User: The target is a dual specificity protein phosphatase family protein from Thermodesulfobacteriota. How does this starting minibinder sit on it?

Target: MSFFTEMRRLYLHFKYQGARKGMLAAYDKVARYVTGGPLTRFCRITKDLWIGGQPRGAGMRTLRARGITAVVNMRSEYDYPELAKLHELKYLRLPTDDNGAPALDDLAKGVRFIADEIEGGGRVYVHCWEGIGRSATMAAAYLVSKGSTPASAWKKIQRVRPFIRPTEAQTKRVEEYSELHC

Starting binder: DEFFDEFLDEFEEEFAAFISPSESRFIRNFFRDLGYAFENGGLTEDEFDRFMEDFRDRFAAFRASQ

Co-folded model of the target and the binder:
């Protein structure tokens, strides 16, 4: 992904969400560049469910250092099972196109994977490219499976990560998930 | 405001293992300047691109000088 494309993505936060949320998104992006992983403050949805952007550079080591034991990769555009295995991270890929909604079956698989890992004492990092759409959708489905309404799930995620920007398709998919599975 | 001060302190804490204190101050000053630019009328997309490109080049030069 080019520098210019990344700066455009960041600019959209300023344009559509205002300067405050734009600055938070900028800090999170720089944190990922520097540490390889998300800024901790914006990723901890619960103690053991974290979301964020694509790990970069030393990112797998950073995730391990933060106690992450398993990764859910929501990206259709990138797959890294051997790198995850090398770093002793359990790995699930649920390929979803950028701005698209995950399939209901994939949400169910993700919920099971996250629940199993957390119940086993682990900590799960769910990610896409920026951690604002696809990964937030997966986290919302998990919270719904634990008893939240779709609205309260999104509110909890937004309190932690104020600059998320789910698409209409993504919000509708969590509502569909809630109707079928909760 | 107080929210940003706490955030910036946490931010610097997470940077400590990856960058020098002088690099951390460079990054903090950049975010201050970026925030100021948006508060004083905002930036067009082209102005934002030039602003970010200038940061990239200056930070790379700063790091190379260390």
């Amino acid at each position: 992904m080019s520098f210019f494309t990344e700066m455009r993505r960041l600019y959209l936060h300023f344009k559509y969400q205002g300067a405050r949320k734009g600055m938070l998104a900028a800090y999170d992006k720089v944190a990922r560049y520097v540490t390889g992983g998300p800024l901790t403050r914006f990723c901890r949805i619960t103690k053991d469910l974290w979301i964020g952007g694509q790990p970069r550079g030393a990112g797998m080591r950073t995730l391990r250092a933060r106690g992450i034991t398993a990764v859910v990769n929501m990206r259709s555009e990138y797959d890294y099972p051997e790198l995850a295995k090398l770093h002793e991270l359990k790995y699930l890929r649920l390929p979803t196109d950028d701005n698209g909604a995950p399939a209901l079956d994939d949400l169910a698989k993700g919920v099971r994977f996250i629940a199993d890992e957390i119940e086993g004492g682990g900590r799960v990092y769910v990610h896409c490219w920026e951690g604002i759409g696809r990964s937030a959708t997966m986290a919302a489905a998990y919270l719904v499976s634990k008893g939240s309404t779709p609205a309260s799930a999104w509110k909890k995620i937004q309190r932690v990560r104020p600059f998320i920007r789910p698409t209409e398709a993504q919000t509708k998919r969590v509502e569909e998930y809630s109707e079928l599975h909760c | 405001d107080e929210f940003f001060d706490e955030f910036l302190d946490e931010f610097e804490e997470e940077f400590a293992a990856f960058i020098s204190p002088s690099e951390s101050r460079f990054i903090r000053n950049f975010f201050r300047d970026l925030g100021y630019a948006f508060e004083n009328g905002g930036l067009t997309e082209d102005e934002f691109d030039r602003f970010m490109e200038d940061f990239r080049d200056r930070f790379a030069a700063f790091r190379a000088s260390q």

Reply: Its three helices cover a largely hydrophobic surface. Helix 1 runs along target Arg20, Tyr27 and Leu39, with salt bridges to target Arg20, Arg41 and Arg66. Helix 2 meets target Phe14, Met23 and Val30, while helix 3 lies against the target's N-terminal helix, from Phe3 to Phe14. Every structure and binding verdict here comes from computation, not from experiment.

User: What does changing binder Phe18 to Leu do?

Reply: Computed binding is essentially unchanged. Either side chain rests against target Thr35 from this loop, so the contact apparently needs no ring. The starting design remains the parent, the best design so far, on which each mutant is built.

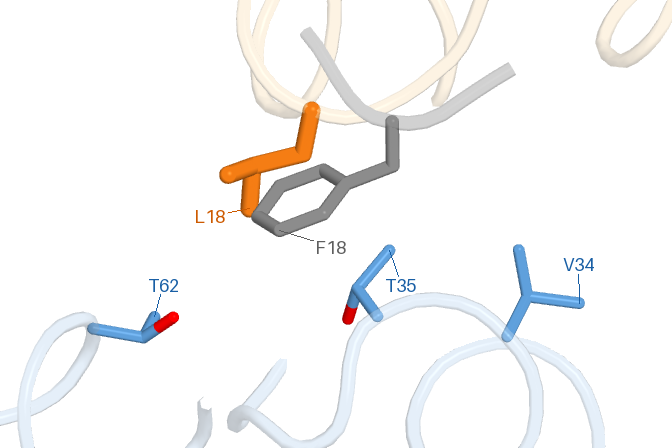
Phe18 to Leu near target Val34, Thr35 and Thr62, with the old side chain gray, the new one orange and target residues blue. Throughout, dashed lines are the polar contacts of just the one model drawn; the text counts only contacts that most of the models share.

User: And Phe31 to Leu with Leu34 to Tyr?

Reply: That mutant is inferior by the score. In the parent's helix 2, Phe31 touches target Met23, Ala26, Tyr27 and Val30, and Leu34 touches target Phe14 and Met23. The mutant cannot be placed reliably, so its contacts are unknown, and either substitution could be responsible.

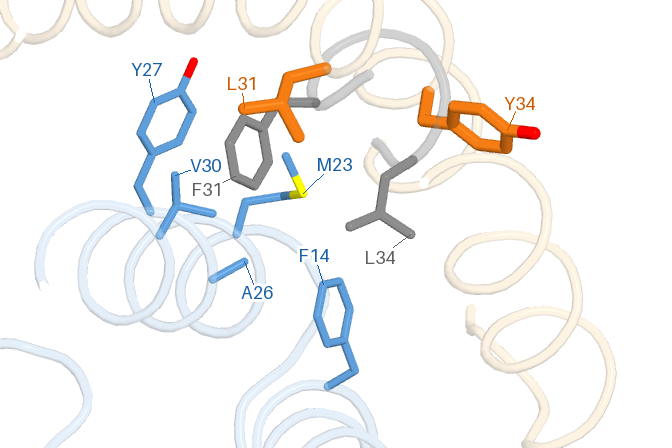
Phe31 to Leu and Leu34 to Tyr, with target Phe14, Met23, Ala26, Tyr27 and Val30.

User: What about Phe31 to His alone?

Reply: Computed binding goes down, again without a trustworthy pose. Histidine keeps a ring but is smaller and more polar, which probably suits this greasy patch poorly. Phe31 stays.

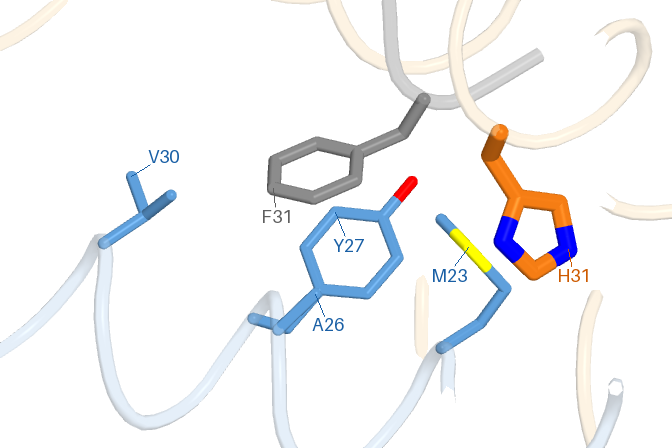
Phe31 to His, with target Met23, Ala26, Tyr27 and Val30.

User: How do Phe3 to Tyr and Glu45 to Asn fare?

Reply: They are level with the parent by the score and are not kept. In helix 1, Tyr3 retains target Leu24 but loses target Arg20. In helix 3, Asn45 still meets target Tyr11 and hydrogen bonds to target Arg8 in place of a salt bridge. Binder Asp49 now pairs with that arginine, perhaps compensating.

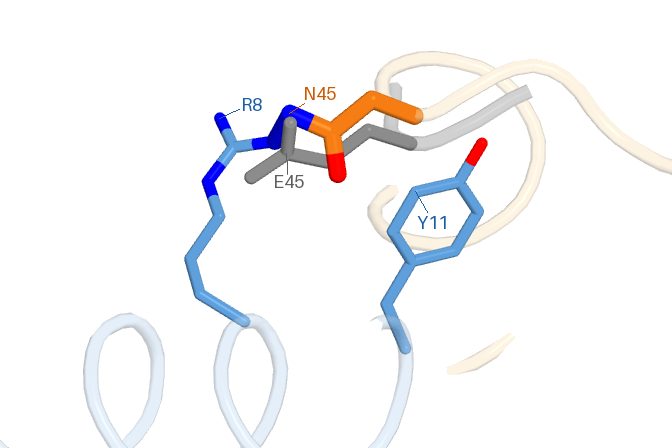
Glu45 to Asn, with target Arg8 and Tyr11.

User: And Leu34 to Met?

Reply: Computed binding hardly moves, so Leu34 stays. Methionine touches the same target residues, Phe14 and Met23, suggesting that either aliphatic side chain serves.

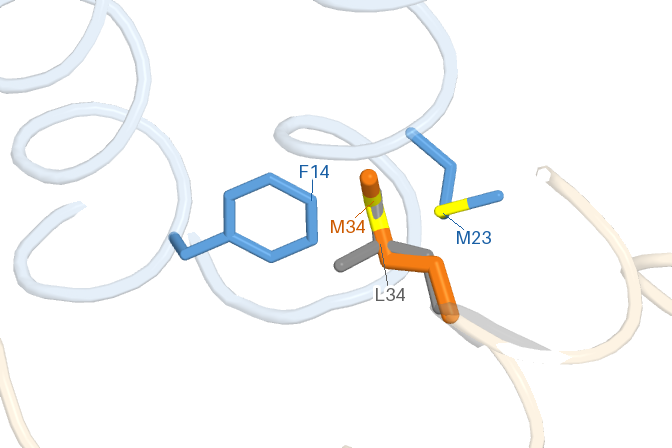
Leu34 to Met, with target Phe14 and Met23.

User: What happens with Phe48 to Leu and Glu53 to Arg?

Reply: This mutant is far superior by the score and becomes the parent. In helix 3, Leu48 keeps target Leu10, Tyr11 and Phe14 but gives up target Met7, which binder Asp49 picks up. Arg53 lies against target Phe3, as the glutamate did, and binder Ile27 and Phe55 gain target Val34 and Tyr33, respectively. A smaller residue at 48 may let the helix settle, and arginine can stack on an aromatic ring, but neither substitution is isolated.

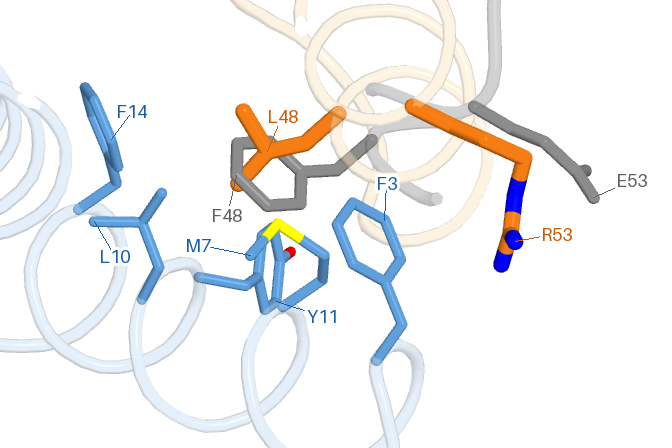
Phe48 to Leu and Glu53 to Arg, with target Phe3, Met7, Leu10, Tyr11 and Phe14.

User: What about Phe55 to Trp with Ala60 to Thr?

Reply: Computed binding goes down sharply, and both are dropped. Phe55 in helix 3 sits against target Val30 and Tyr33, whereas Trp55 only grazes target Phe3. Thr60 loses alanine's faint contact with target Tyr33, and helix 1 loses backbone hydrogen bonds to target Tyr27. The indole may be too bulky, though the threonine could contribute.

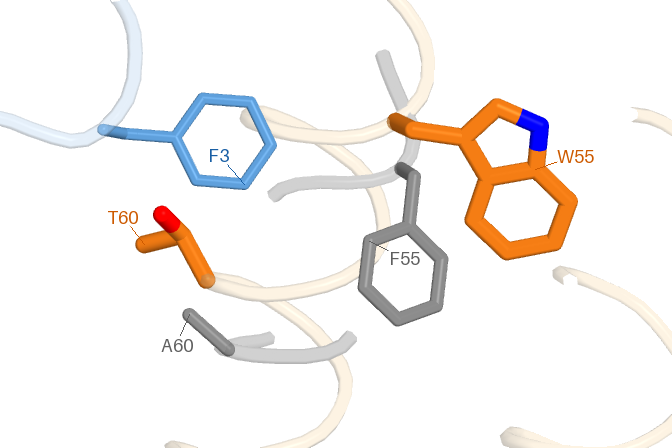
Phe55 to Trp and Ala60 to Thr, with target Phe3 and the old binder overlaid on the new pose.

User: And binder Phe3 to Trp?

Reply: The substitution is computed to be favorable and is carried forward. Trp3 keeps target Arg20 and adds target Met23, while binder Phe4 and Arg56 gain target Tyr27 and Tyr33, respectively. The larger ring system plausibly spans more of the target helix than phenylalanine or tyrosine can.

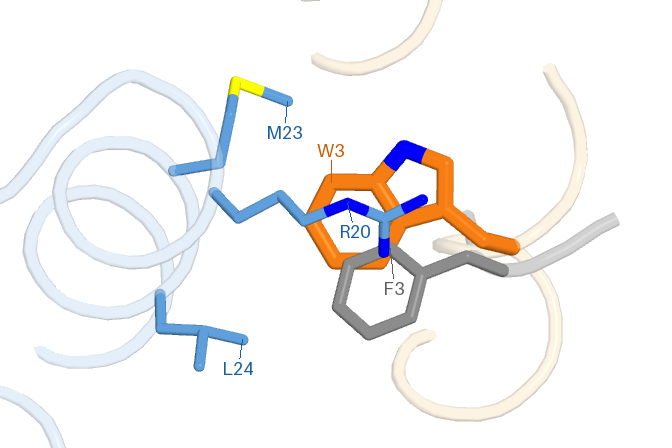
Phe3 to Trp, with target Arg20, Met23 and Leu24.

User: What comes of Phe15 to Thr, Phe18 to Tyr and Met52 to Phe together?

Reply: Computed binding goes up, making this the parent. Thr15 in helix 1 keeps target Thr35 and trades target Leu39 for Val34. Tyr18 firms up a marginal contact with target Thr35 and hydrogen bonds to target Thr62, which phenylalanine's side chain cannot do. In helix 3, Phe52 meets target Phe3, Met7 and Leu10 as methionine did, perhaps more snugly. The credit cannot be divided among them.

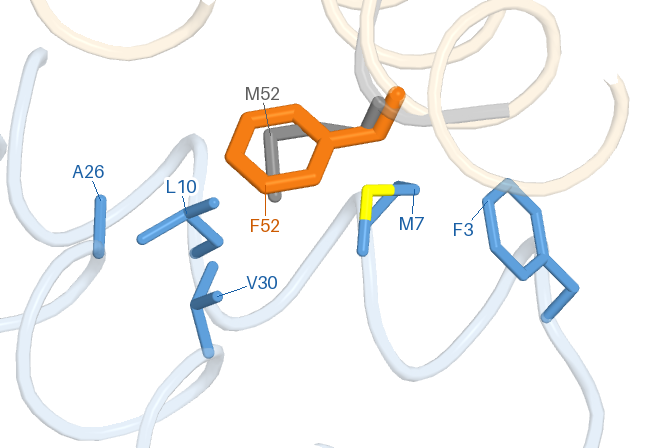
Met52 to Phe, with target Phe3, Met7, Leu10, Ala26 and Val30.

User: How about Phe7 to Leu, Phe11 to Met and Asp49 to Pro?

Reply: The combination is computed to be unfavorable and is discarded. In helix 1, Leu7 loses target Leu24 and Met11 loses target Val30, though both still touch target Tyr27. Pro49 keeps target Met7 and exchanges target Phe3 for Phe4. Thinner hydrophobic coverage could explain the result, as could proline straining helix 3.

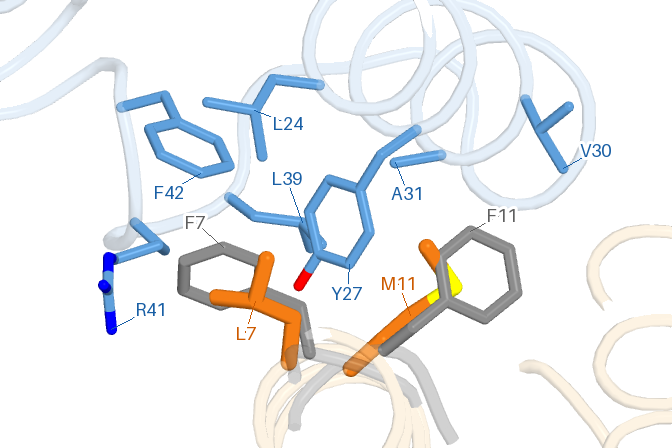
Phe7 to Leu and Phe11 to Met, with target Leu24, Tyr27, Val30, Ala31, Leu39, Arg41 and Phe42.

User: And Phe7 to Gln with Glu14 to Arg?

Reply: By the score, that mutant is far inferior to the parent. Gln7 gains a hydrogen bond to target Arg41 but loses target Phe42. Arg14, also in helix 1, retains only target Leu39, forfeiting glutamate's hydrogen bonds to target Thr40 and salt bridge with target Arg66. A positive charge near the target's arginines is a likely liability, although the lost ring may matter too.

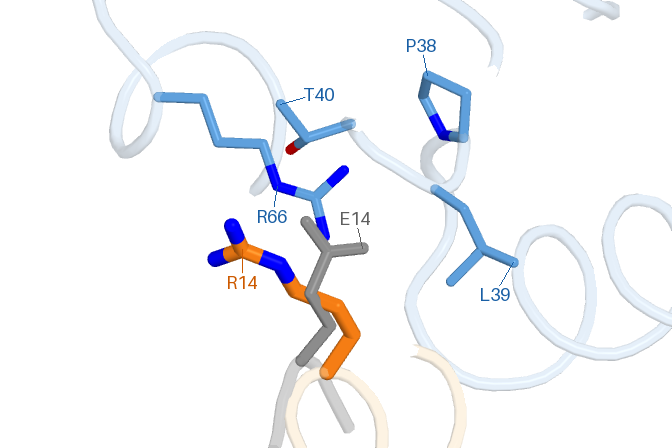
Glu14 to Arg, with target Pro38, Leu39, Thr40 and Arg66.

User: What do Glu10 to Asp and Asp49 to Phe do?

Reply: They are computed to be neutral, so the parent stands. Asp10 in helix 1 preserves the salt bridge with target Arg41 and adds a hydrogen bond to target Tyr27. Phe49 adds target Phe4 to its contacts with target Phe3 and Met7, but binder Phe52 loses target Phe3, possibly offsetting the gains.

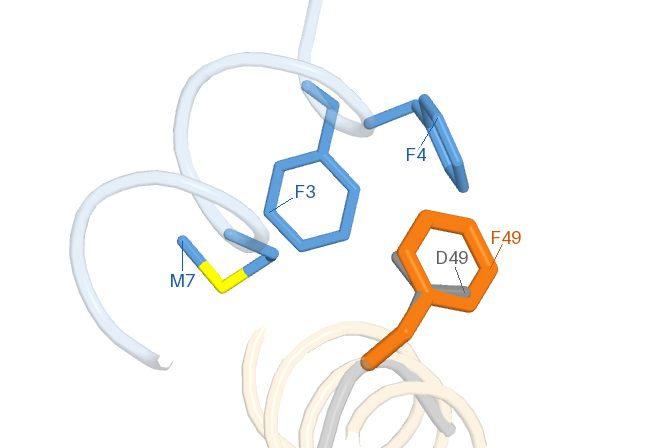
Asp49 to Phe, with target Phe3, Phe4 and Met7.

User: And Glu6 to Arg with Phe38 to Val?

Reply: Computed binding stays about the same, and neither is kept. Arg6 in helix 1 loses the salt bridge with target Arg20 and finds no lasting partner. Val38 in helix 2 keeps target Phe14 and adds target Ala19. Both the bridge and the ring seem dispensable, unless opposing effects cancel.

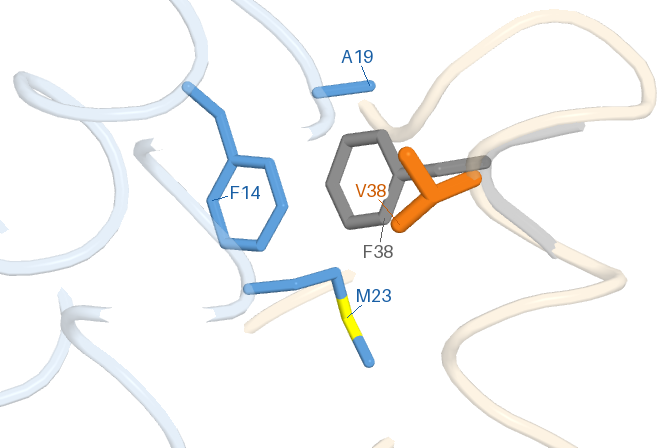
Phe38 to Val, with target Phe14, Ala19 and Met23.

User: What about Glu6 to Asp with Phe31 to Met?

Reply: The pair is inferior by the score and is set aside. Asp6 also loses target Arg20, while Met31 keeps target Tyr27 and trades target Val30 for Ala26. Since the previous mutant tolerates losing that salt bridge, the missing ring at 31 is the likelier cause.

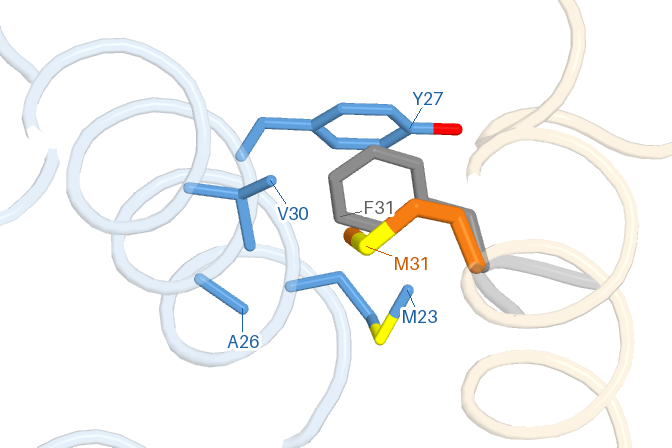
Phe31 to Met, with target Met23, Ala26, Tyr27 and Val30.

User: How do Glu10 to Asn and Glu14 to Asp fare?

Reply: Computed binding goes up, and this mutant becomes the parent. Asn10 gives up its salt bridge but still touches target Arg41 and gains a backbone hydrogen bond with target Tyr27. Asp14 leaves target Thr40 and Arg66, takes over the bridge to target Arg41 and hydrogen bonds to target Tyr27. The shorter side chains may let helix 1 sit closer around that tyrosine, though their separate effects are unknown.

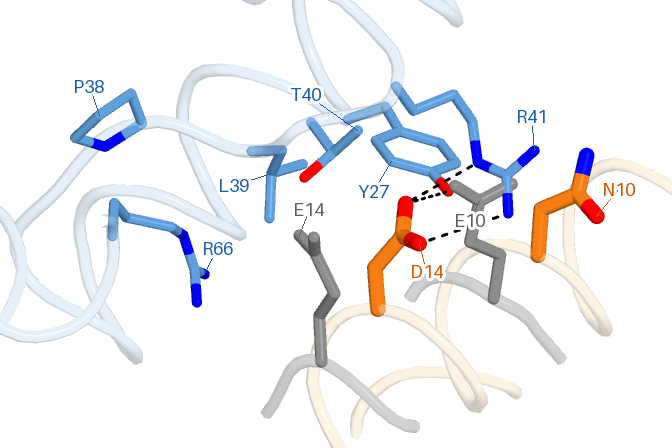
Glu14 to Asp and Glu10 to Asn, with target Tyr27, Pro38, Leu39, Thr40, Arg41 and Arg66.

User: And Phe7 to Met with Glu45 to Asp?

Reply: These are computed to be unfavorable and are not kept. Binder Met7 touches target Met23, Leu24 and Tyr27 just as phenylalanine does, so those contacts don't explain the drop. Asp45 keeps the salt bridge with target Arg8 but loses target Tyr11. Shorter reach at 45 or a looser fit at 7 could be responsible.

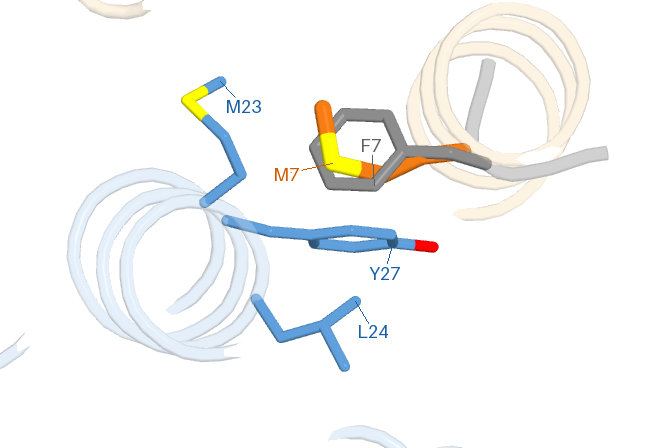
Phe7 to Met, with target Met23, Leu24 and Tyr27.

User: What about Phe11 to Met with Asp14 to Phe?

Reply: Computed binding goes down steeply. Met11 holds target Tyr27 but loses target Val30 and Ala31. Binder Phe14 keeps only target Leu39, with no hydrogen bond to target Tyr27 or bridge to target Arg41, and binder Glu13 loses its bridge to that arginine too. Hydrophobic and polar losses probably add up.

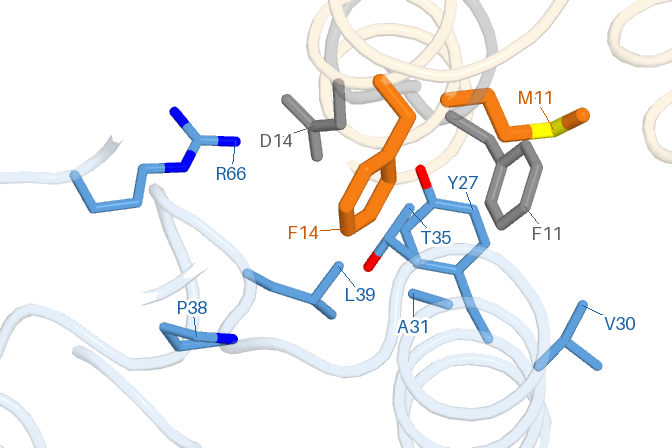
Asp14 to Phe and Phe11 to Met, with target Tyr27, Val30, Ala31, Thr35, Pro38, Leu39 and Arg66.

User: Which design is best overall?

Reply: The current parent, which is far superior to the start by the score and has a confidently predicted interface. It carries Phe3 to Trp, Glu10 to Asn, Glu14 to Asp, Phe15 to Thr, Phe18 to Tyr, Phe48 to Leu, Met52 to Phe and Glu53 to Arg.

Final binder: DEWFDEFLDNFEEDTAAYISPSESRFIRNFFRDLGYAFENGGLTEDELDRFFRDFRDRFAAFRASQ

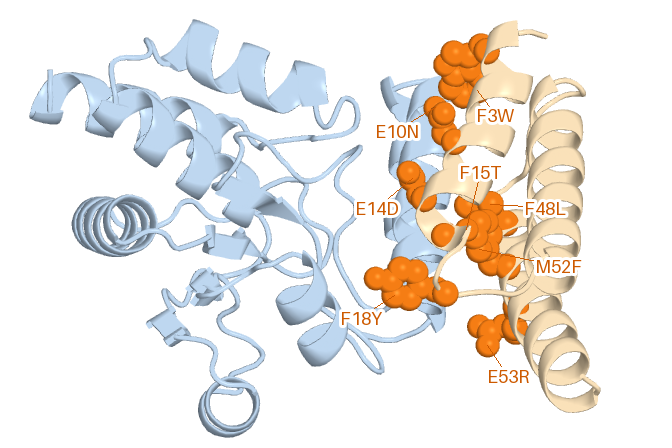
The final complex, with the target pale blue, the binder pale orange and side chains that differ from the start as orange spheres.

User: What does this target want from a binder?

Reply: The predictions favor aromatic coverage of the target helix from Arg20 to Val34, through binder Trp3, Phe7, Phe11, Phe31 and Phe55. Single substitutions support Trp3 and Phe31, while the evidence for the others comes from combinations. Near target Tyr27 and Arg41, they favor short polar residues, binder Asn10 and acidic Asp14, with Tyr18 nearby against target Thr35. Along the target's N-terminal helix, they favor binder Leu48, Phe52 and Arg53, with Glu45 reaching target Arg8 and Tyr11. Binder positions 6, 34 and 38 appear more forgiving.

The predictions argue against replacing the phenylalanines at binder positions 7, 11 and 31 with smaller or more polar residues, and against a positive or bulky hydrophobic side chain at 14. Tryptophan at 55 and proline at 49 are also suspect, though each appears only alongside other substitutions.